User: A phenylalanine on one helix stands out in the binding site of this target, a STAS domain-containing protein from Betaproteobacteria.

The target is: MINFNKSQWNLSGDLTIEKIPTIIELIKKQKTDKKTIIDFSKVTSIDTSTLSLIFELQREAKKNQSHFTFKNLPKNLNSLAKLYGVEDLISSLH

The starting 92-residue minibinder is: QALALFSEEMREEGREFFREFSRMLLRAEDEEDLREVLRFASRFRREVERRLSPEDVRRLRRELSEYVREKSLLTEIYAIMNVGMTVVFGNQ

Here is the predicted structure of the unmutated complex.
Amino acid sequence: MINFNKSQWNLSGDLTIEKIPTIIELIKKQKTDKKTIIDFSKVTSIDTSTLSLIFELQREAKKNQSHFTFKNLPKNLNSLAKLYGVEDLISSLH
Amino acid sequence: QALALFSEEMREEGREFFREFSRMLLRAEDEEDLREVLRFASRFRREVERRLSPEDVRRLRRELSEYVREKSLLTEIYAIMNVGMTVVFGNQ
Repeated sequence: MINFNKSQWNLSGDLTIEKIPTIIELIKKQKTDKKTIIDFSKVTSIDTSTLSLIFELQREAKKNQSHFTFKNLPKNLNSLAKLYGVEDLISSLH
Repeated sequence: QALALFSEEMREEGREFFREFSRMLLRAEDEEDLREVLRFASRFRREVERRLSPEDVRRLRRELSEYVREKSLLTEIYAIMNVGMTVVFGNQ
């Protein structure tokens, strides 16, 4: 689930392939400030598509000449990024 | 669902595919770029399928069809890479 609160977007619950397409559609409809915080503190489940969401957010920020700051990334998401050899691609989104 | 674990060689290939996929996705600016990402993801899927039993290939394709029912280009790309990497690494 995603909650839009001005320049802070709060993700929660399952952030998996079943939910990611819906989250992306909601994000595409949202007006984006120049800087937005994406908070993962309440995310409870991730899979590979969670990494794809992060890359999509960076792609959207580039198109809109904006910036997302990712906060409270789950430890298991960082572990998955290491397993897949893309940890450096995530860390550049700070 | 339990899928067969793959050799370390295939896991290394999976890492290489996912890293290049990630770079291609990050660079993509328009729909044609995203179609190139989809073609790359489709190559990865075929490599995974070559190493599966016919029954596991049918299972993989059934799972993918459920995610791509809405037919967005991004949904198809993400579903292929998610299912493919899960098969290769056996994680979750």

How do they fit together?

Reply: The binder's first helix lies across that residue, Phe55, and the target's Tyr84, Val86 and Leu89, while its fourth helix meets the target around Ile20 and Thr48. All structures and binding changes here come from a model's assessment of each interface, not from measurement.

User: What do Tyr67→Asn and Phe89→Trp do to the binder?

Reply: Tyr67, in helix 3, touches the target's Ile17 and hydrogen-bonds to Glu18; Phe89, in helix 4, rests on the target's Leu83 and Tyr84. Predicted binding is reduced, so the starting design remains the incumbent, the best so far. Trp89 keeps the same partners, but the shorter Asn67 loses Glu18. That loss may matter, though neither replacement is tested alone.

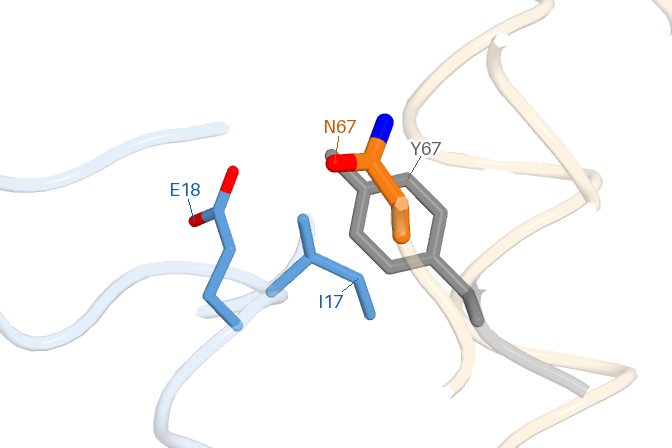
Binder Tyr67→Asn, old side chain in gray and new in orange, with target Ile17 and Glu18 in blue. Throughout, dashed lines are the polar contacts of just the one model drawn; the description keeps to bonds found in a majority of the models.

User: And Phe21→Val with Leu26→Asn?

Reply: Both sit in helix 1, where Phe21 grazes the target's Ser52 and Leu26 nestles against its Phe55, Gln58 and Leu89. The pair is predicted to destabilize the complex severely. The binder cannot be placed reliably, so there are no new contacts to read; losing hydrophobic bulk at either position could be responsible.

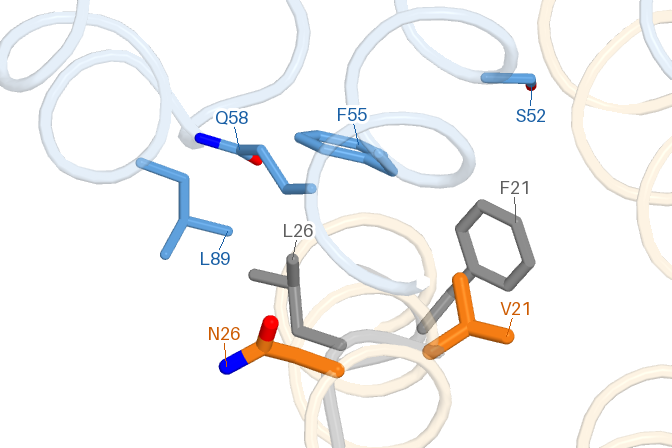
Binder Leu26→Asn and Phe21→Val, with target Ser52, Phe55, Gln58 and Leu89.

User: What about Leu25→Trp with Ala79→Ile?

Reply: Leu25, in helix 1, only brushes the target's Ser52, Phe55, Glu56 and Arg59, as Ala79, in helix 4, does its Ile17. Predicted binding is reduced. Trp25 presses on Phe55 and Arg59 and hydrogen-bonds to Glu56, and Ile79 meets Ile17. However, binder Tyr78 loses its hydrogen bond to Glu56 and binder Tyr67 its packing on target Glu18, so the added bulk may unsettle its neighbours.

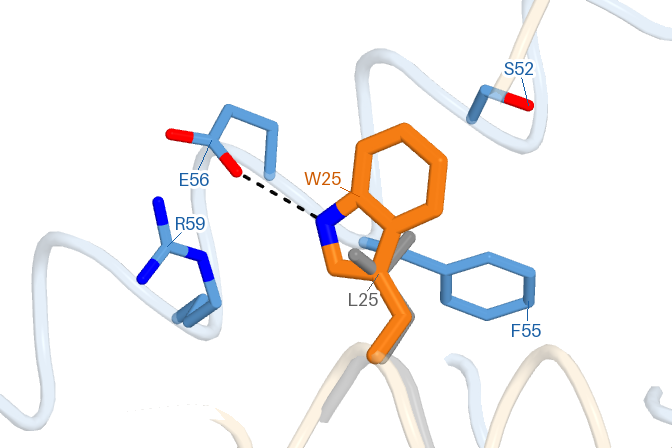
Binder Leu25→Trp, with target Ser52, Phe55, Glu56 and Arg59.

User: How does Leu74→Val fare?

Reply: This helix 4 leucine skims the target's Lys28, Glu56 and Arg59. Predicted binding is essentially unchanged. Valine stays just as loosely engaged, near target Ile24, Glu56 and Arg59, so probably little is at stake.

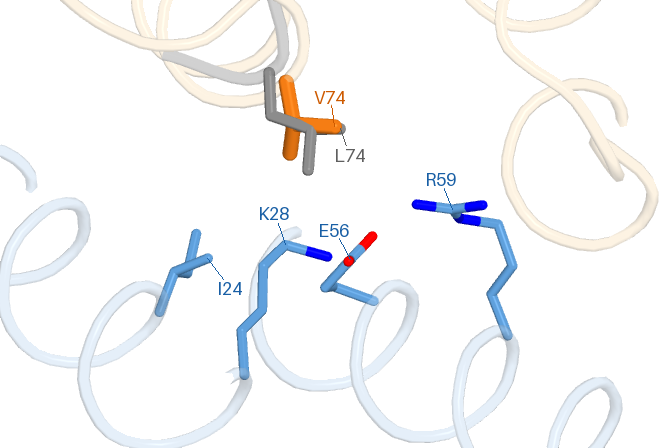
Binder Leu74→Val, with target Ile24, Lys28, Glu56 and Arg59.

User: And Leu38→Lys?

Reply: Leu38, in helix 2, has no lasting contact with the target. The replacement leaves predicted binding about the same, presumably because lysine also stays out of the interface.

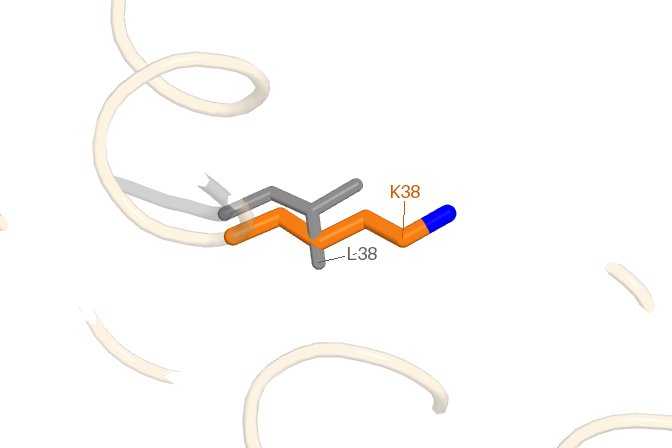
Binder Leu38→Lys, with no target residue near enough to draw.

User: What does Phe18→Tyr do?

Reply: From helix 1, Phe18 sits among the target's Thr48, Leu51, Phe55, Tyr84 and Val86. Predicted binding hardly moves. Tyrosine keeps all those partners despite shifts elsewhere, suggesting that either aromatic ring suits this largely nonpolar patch.

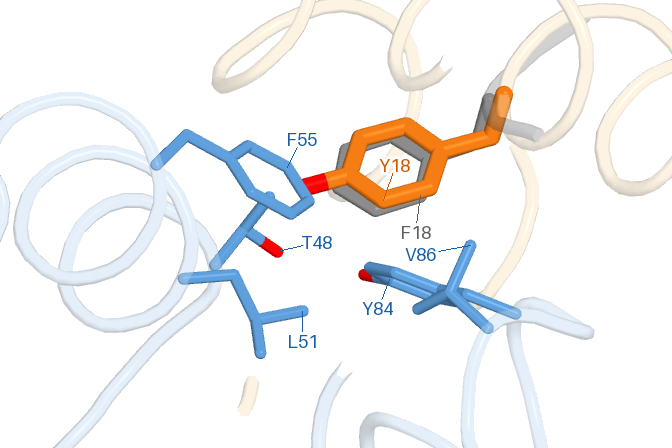
Binder Phe18→Tyr, with target Thr48, Leu51, Phe55, Tyr84 and Val86.

User: And Arg27→Lys?

Reply: Arg27, in helix 1, just reaches the target's Lys62. Predicted binding is effectively unchanged. The lysine makes no persistent contact, and the arginine probably contributes little.

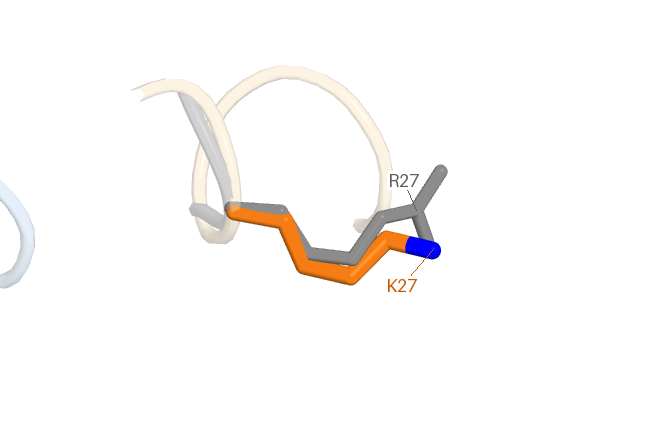
Binder Arg27→Lys, with no target residue near enough to draw.

User: What about Thr75→Val?

Reply: Thr75, in helix 4, lies against the target's Pro21. Predicted binding is improved, and this variant becomes the incumbent. Valine touches the same proline, so no new contact explains the gain. It has threonine's shape with a methyl in place of the hydroxyl, which plausibly suits proline's nonpolar ring better.

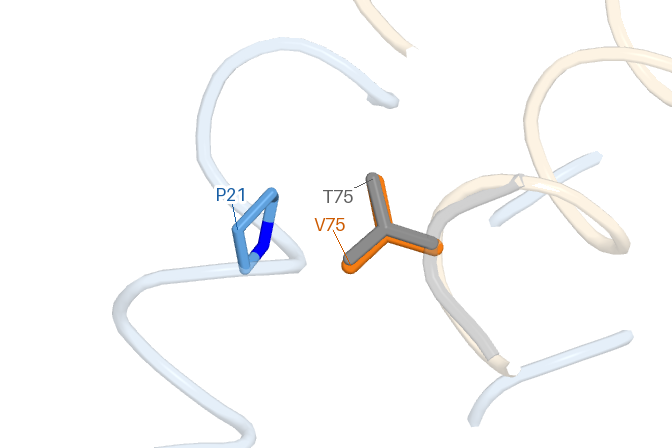
Binder Thr75→Val, with target Pro21.

User: With Val75 carried forward, what does Leu26→Glu do?

Reply: Leu26 still rests on the target's Phe55, Gln58 and Leu89. Predicted binding is sharply reduced, and no dependable arrangement of the complex emerges. A carboxylate is costly to strip of water and probably fits poorly against Phe55 and Leu89.

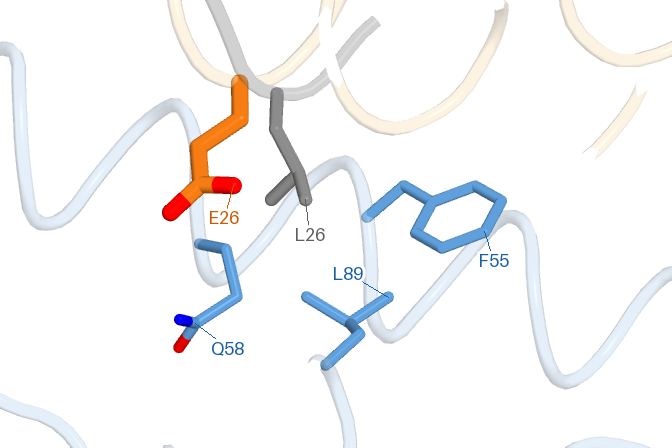
Binder Leu26→Glu, with target Phe55, Gln58 and Leu89.

User: And Leu26→Glu together with Leu74→Val?

Reply: In the incumbent, Leu26 covers that same patch and Leu74 leans on target Glu56. This variant is predicted to destabilize the complex greatly. Glu26 merely grazes target Lys62, Val74 makes only glancing contacts, and the backbone of binder Ala28 loses its hydrogen bond to target Arg59. Given the single replacements, glutamate is the likely cause.

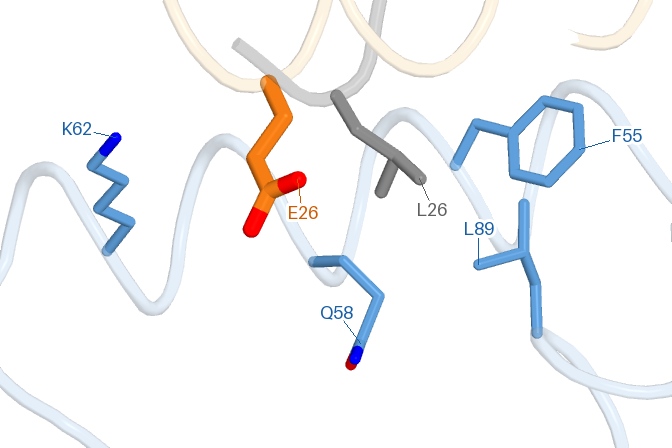
Binder Leu26→Glu, with target Phe55, Gln58, Lys62 and Leu89.

User: What about Leu26→Glu with Asn82→Ser?

Reply: Leu26 covers the target's Phe55 patch, while Asn82, in helix 4, touches the target's Ile17 and Thr48 and hydrogen-bonds to its Asp47 and the backbone of Thr48 and Ser49. Predicted binding is greatly reduced. Glu26 again leaves its patch, and of those hydrogen bonds Ser82 keeps only that to Ser49. Glutamate alone causes a large drop, so serine's share is unknown.

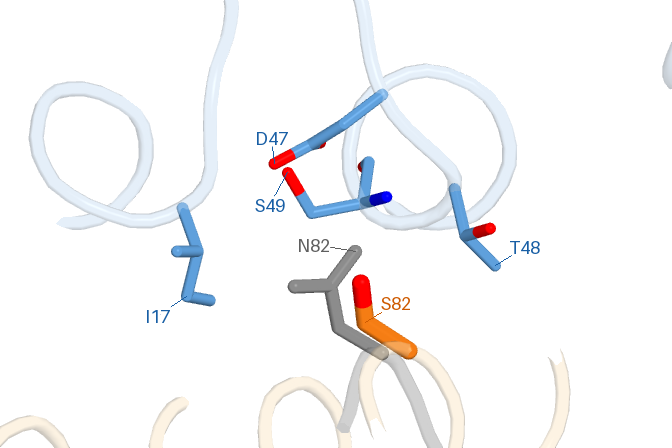
Binder Asn82→Ser, with target Ile17, Asp47, Thr48 and Ser49.

User: How does Arg15→Ile fare?

Reply: Arg15, in helix 1, lies on the target's Tyr84. There is no appreciable change in predicted binding. Isoleucine meets the same ring, suggesting that this contact needs no charge.

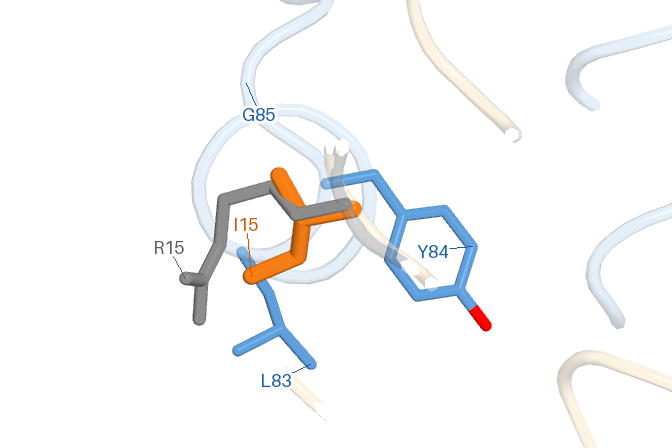
Binder Arg15→Ile, with target Leu83, Tyr84 and Gly85.

User: And Asn82→Asp?

Reply: Asn82 hydrogen-bonds to the target's Asp47 and to its backbone at Thr48 and Ser49. Predicted binding is about unchanged. Aspartate keeps the backbone bonds and the packing on target Ile17 and Thr48, which may compensate for placing a negative charge beside Asp47.

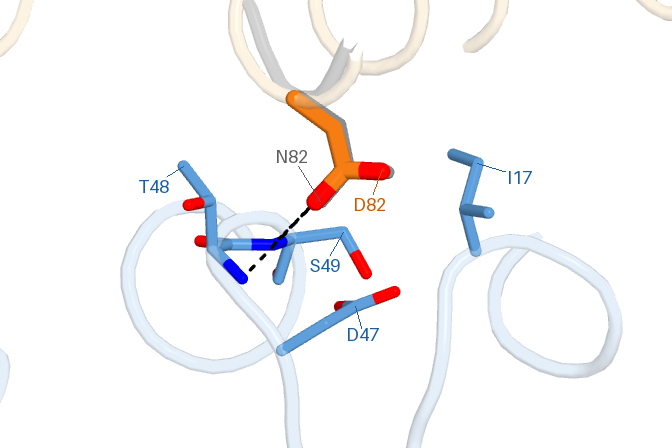
Binder Asn82→Asp, with target Ile17, Asp47, Thr48 and Ser49.

User: What does Gln92→Met do?

Reply: Gln92, at the binder's tail, touches the target's Leu80. Predicted binding holds roughly steady. Methionine finds no stable partner, so that contact appears dispensable.

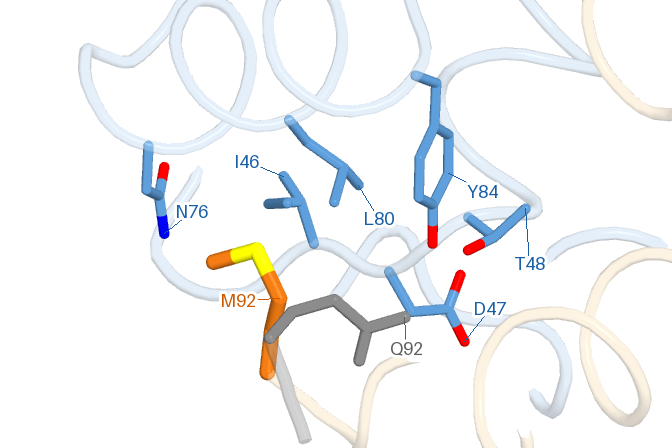
Binder Gln92→Met, with target Ile46, Asp47, Thr48, Asn76, Leu80 and Tyr84.

User: And Tyr78→Ile with Gln92→Asp?

Reply: Tyr78, in helix 4, contacts the target's Ile20, Ile24 and Ser52 and hydrogen-bonds to Glu56, while Gln92 touches target Leu80. The pair is predicted to stabilize the complex, and both replacements join Val75 in the incumbent. Ile78 fits against target Ile20, Ser49 and Ser52, and Asp92 has no regular partner. Binder Phe21 now settles on Ser52, and binder Leu74 on Ile24. The smaller isoleucine may let these neighbours close in, but neither replacement is isolated.

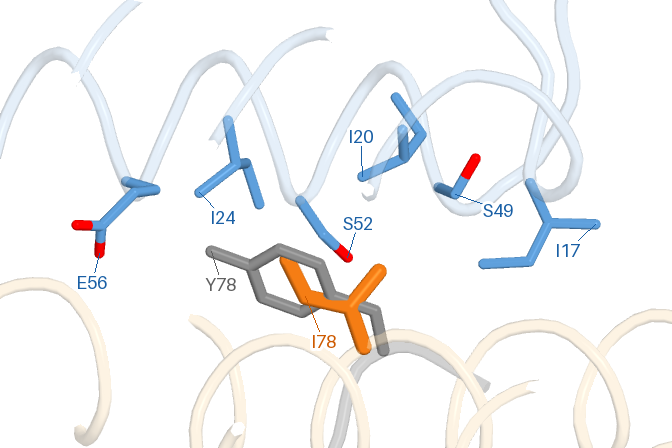
Binder Tyr78→Ile, with target Ile17, Ile20, Ile24, Ser49, Ser52 and Glu56.

User: What about Arg23→Ser?

Reply: Arg23, in helix 1, rests against the target's Leu89. Predicted binding is practically unchanged. Serine scarcely reaches Leu89, so this contact probably adds little.

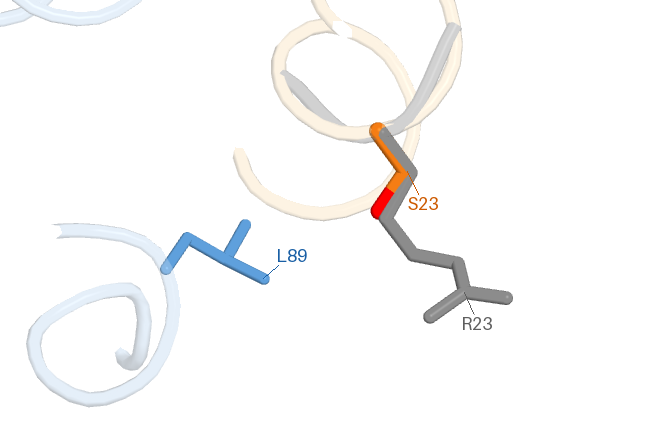
Binder Arg23→Ser, with target Leu89.

User: And Ser22→Leu with Leu74→Val?

Reply: Ser22, in helix 1, touches the target's Phe55, and Leu74 its Ile24 and Glu56. The variant leaves predicted binding much as it is. Leu22 adds target Val86 and Leu89, but Val74 loses Ile24, and binder Leu26 and Ile78 lose target Leu89 and Ile20, respectively. Gains and losses may cancel.

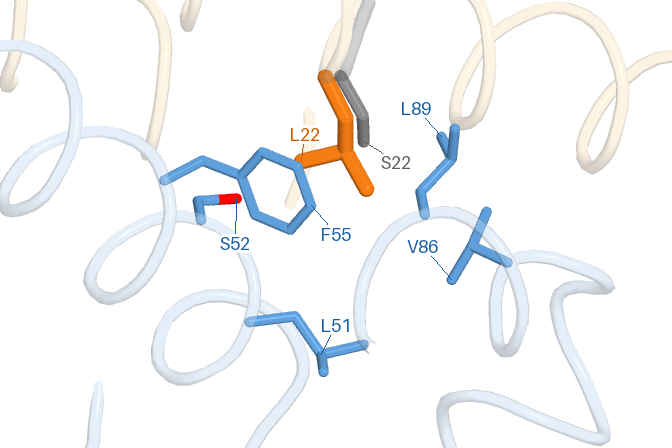
Binder Ser22→Leu, with target Leu51, Ser52, Phe55, Val86 and Leu89.

User: Which design comes out best?

Reply: It carries Thr75→Val, Tyr78→Ile and Gln92→Asp. Predicted binding is greatly improved over the start, and the interface is modelled with confidence.

Its sequence is: QALALFSEEMREEGREFFREFSRMLLRAEDEEDLREVLRFASRFRREVERRLSPEDVRRLRRELSEYVREKSLLVEIIAIMNVGMTVVFGND

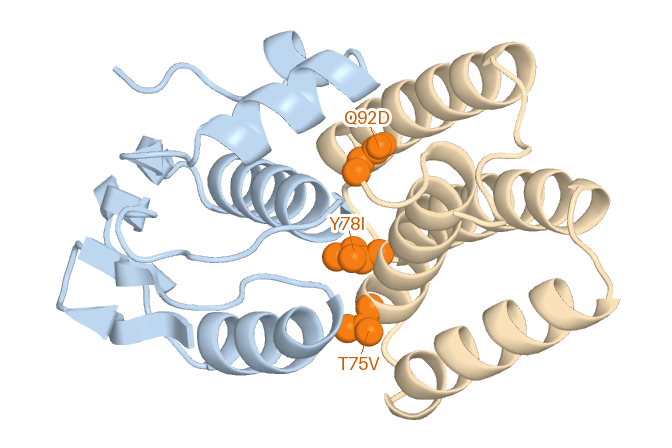
The final complex, target in pale blue and binder in pale orange, with side chains that differ from the start as orange spheres.

User: What does this target want from a binder?

Reply: On helix 1, the predictions favor nonpolar cover for the target's Phe55 region: leucine at binder position 26 and an aromatic ring at 18. Nearby, the best design retains a salt bridge from binder Arg19 to target Asp88 and a backbone hydrogen bond from binder Ala28 to target Arg59.

On helix 4, they favor valine at 75 against target Pro21, isoleucine at 78 (seen only alongside Asp92), and asparagine or aspartate at 82 to bond with the target's backbone at Thr48 and Ser49. Binder Met85 and Phe89 cover target Tyr84.

Above all, they argue against glutamate at 26. Asparagine there, shrinking Phe21 or Tyr67, and enlarging positions 25, 79 or 89 also look unfavorable, though that evidence comes only from paired replacements. Extra contacts alone do not ensure better predicted binding, especially when neighbours lose theirs.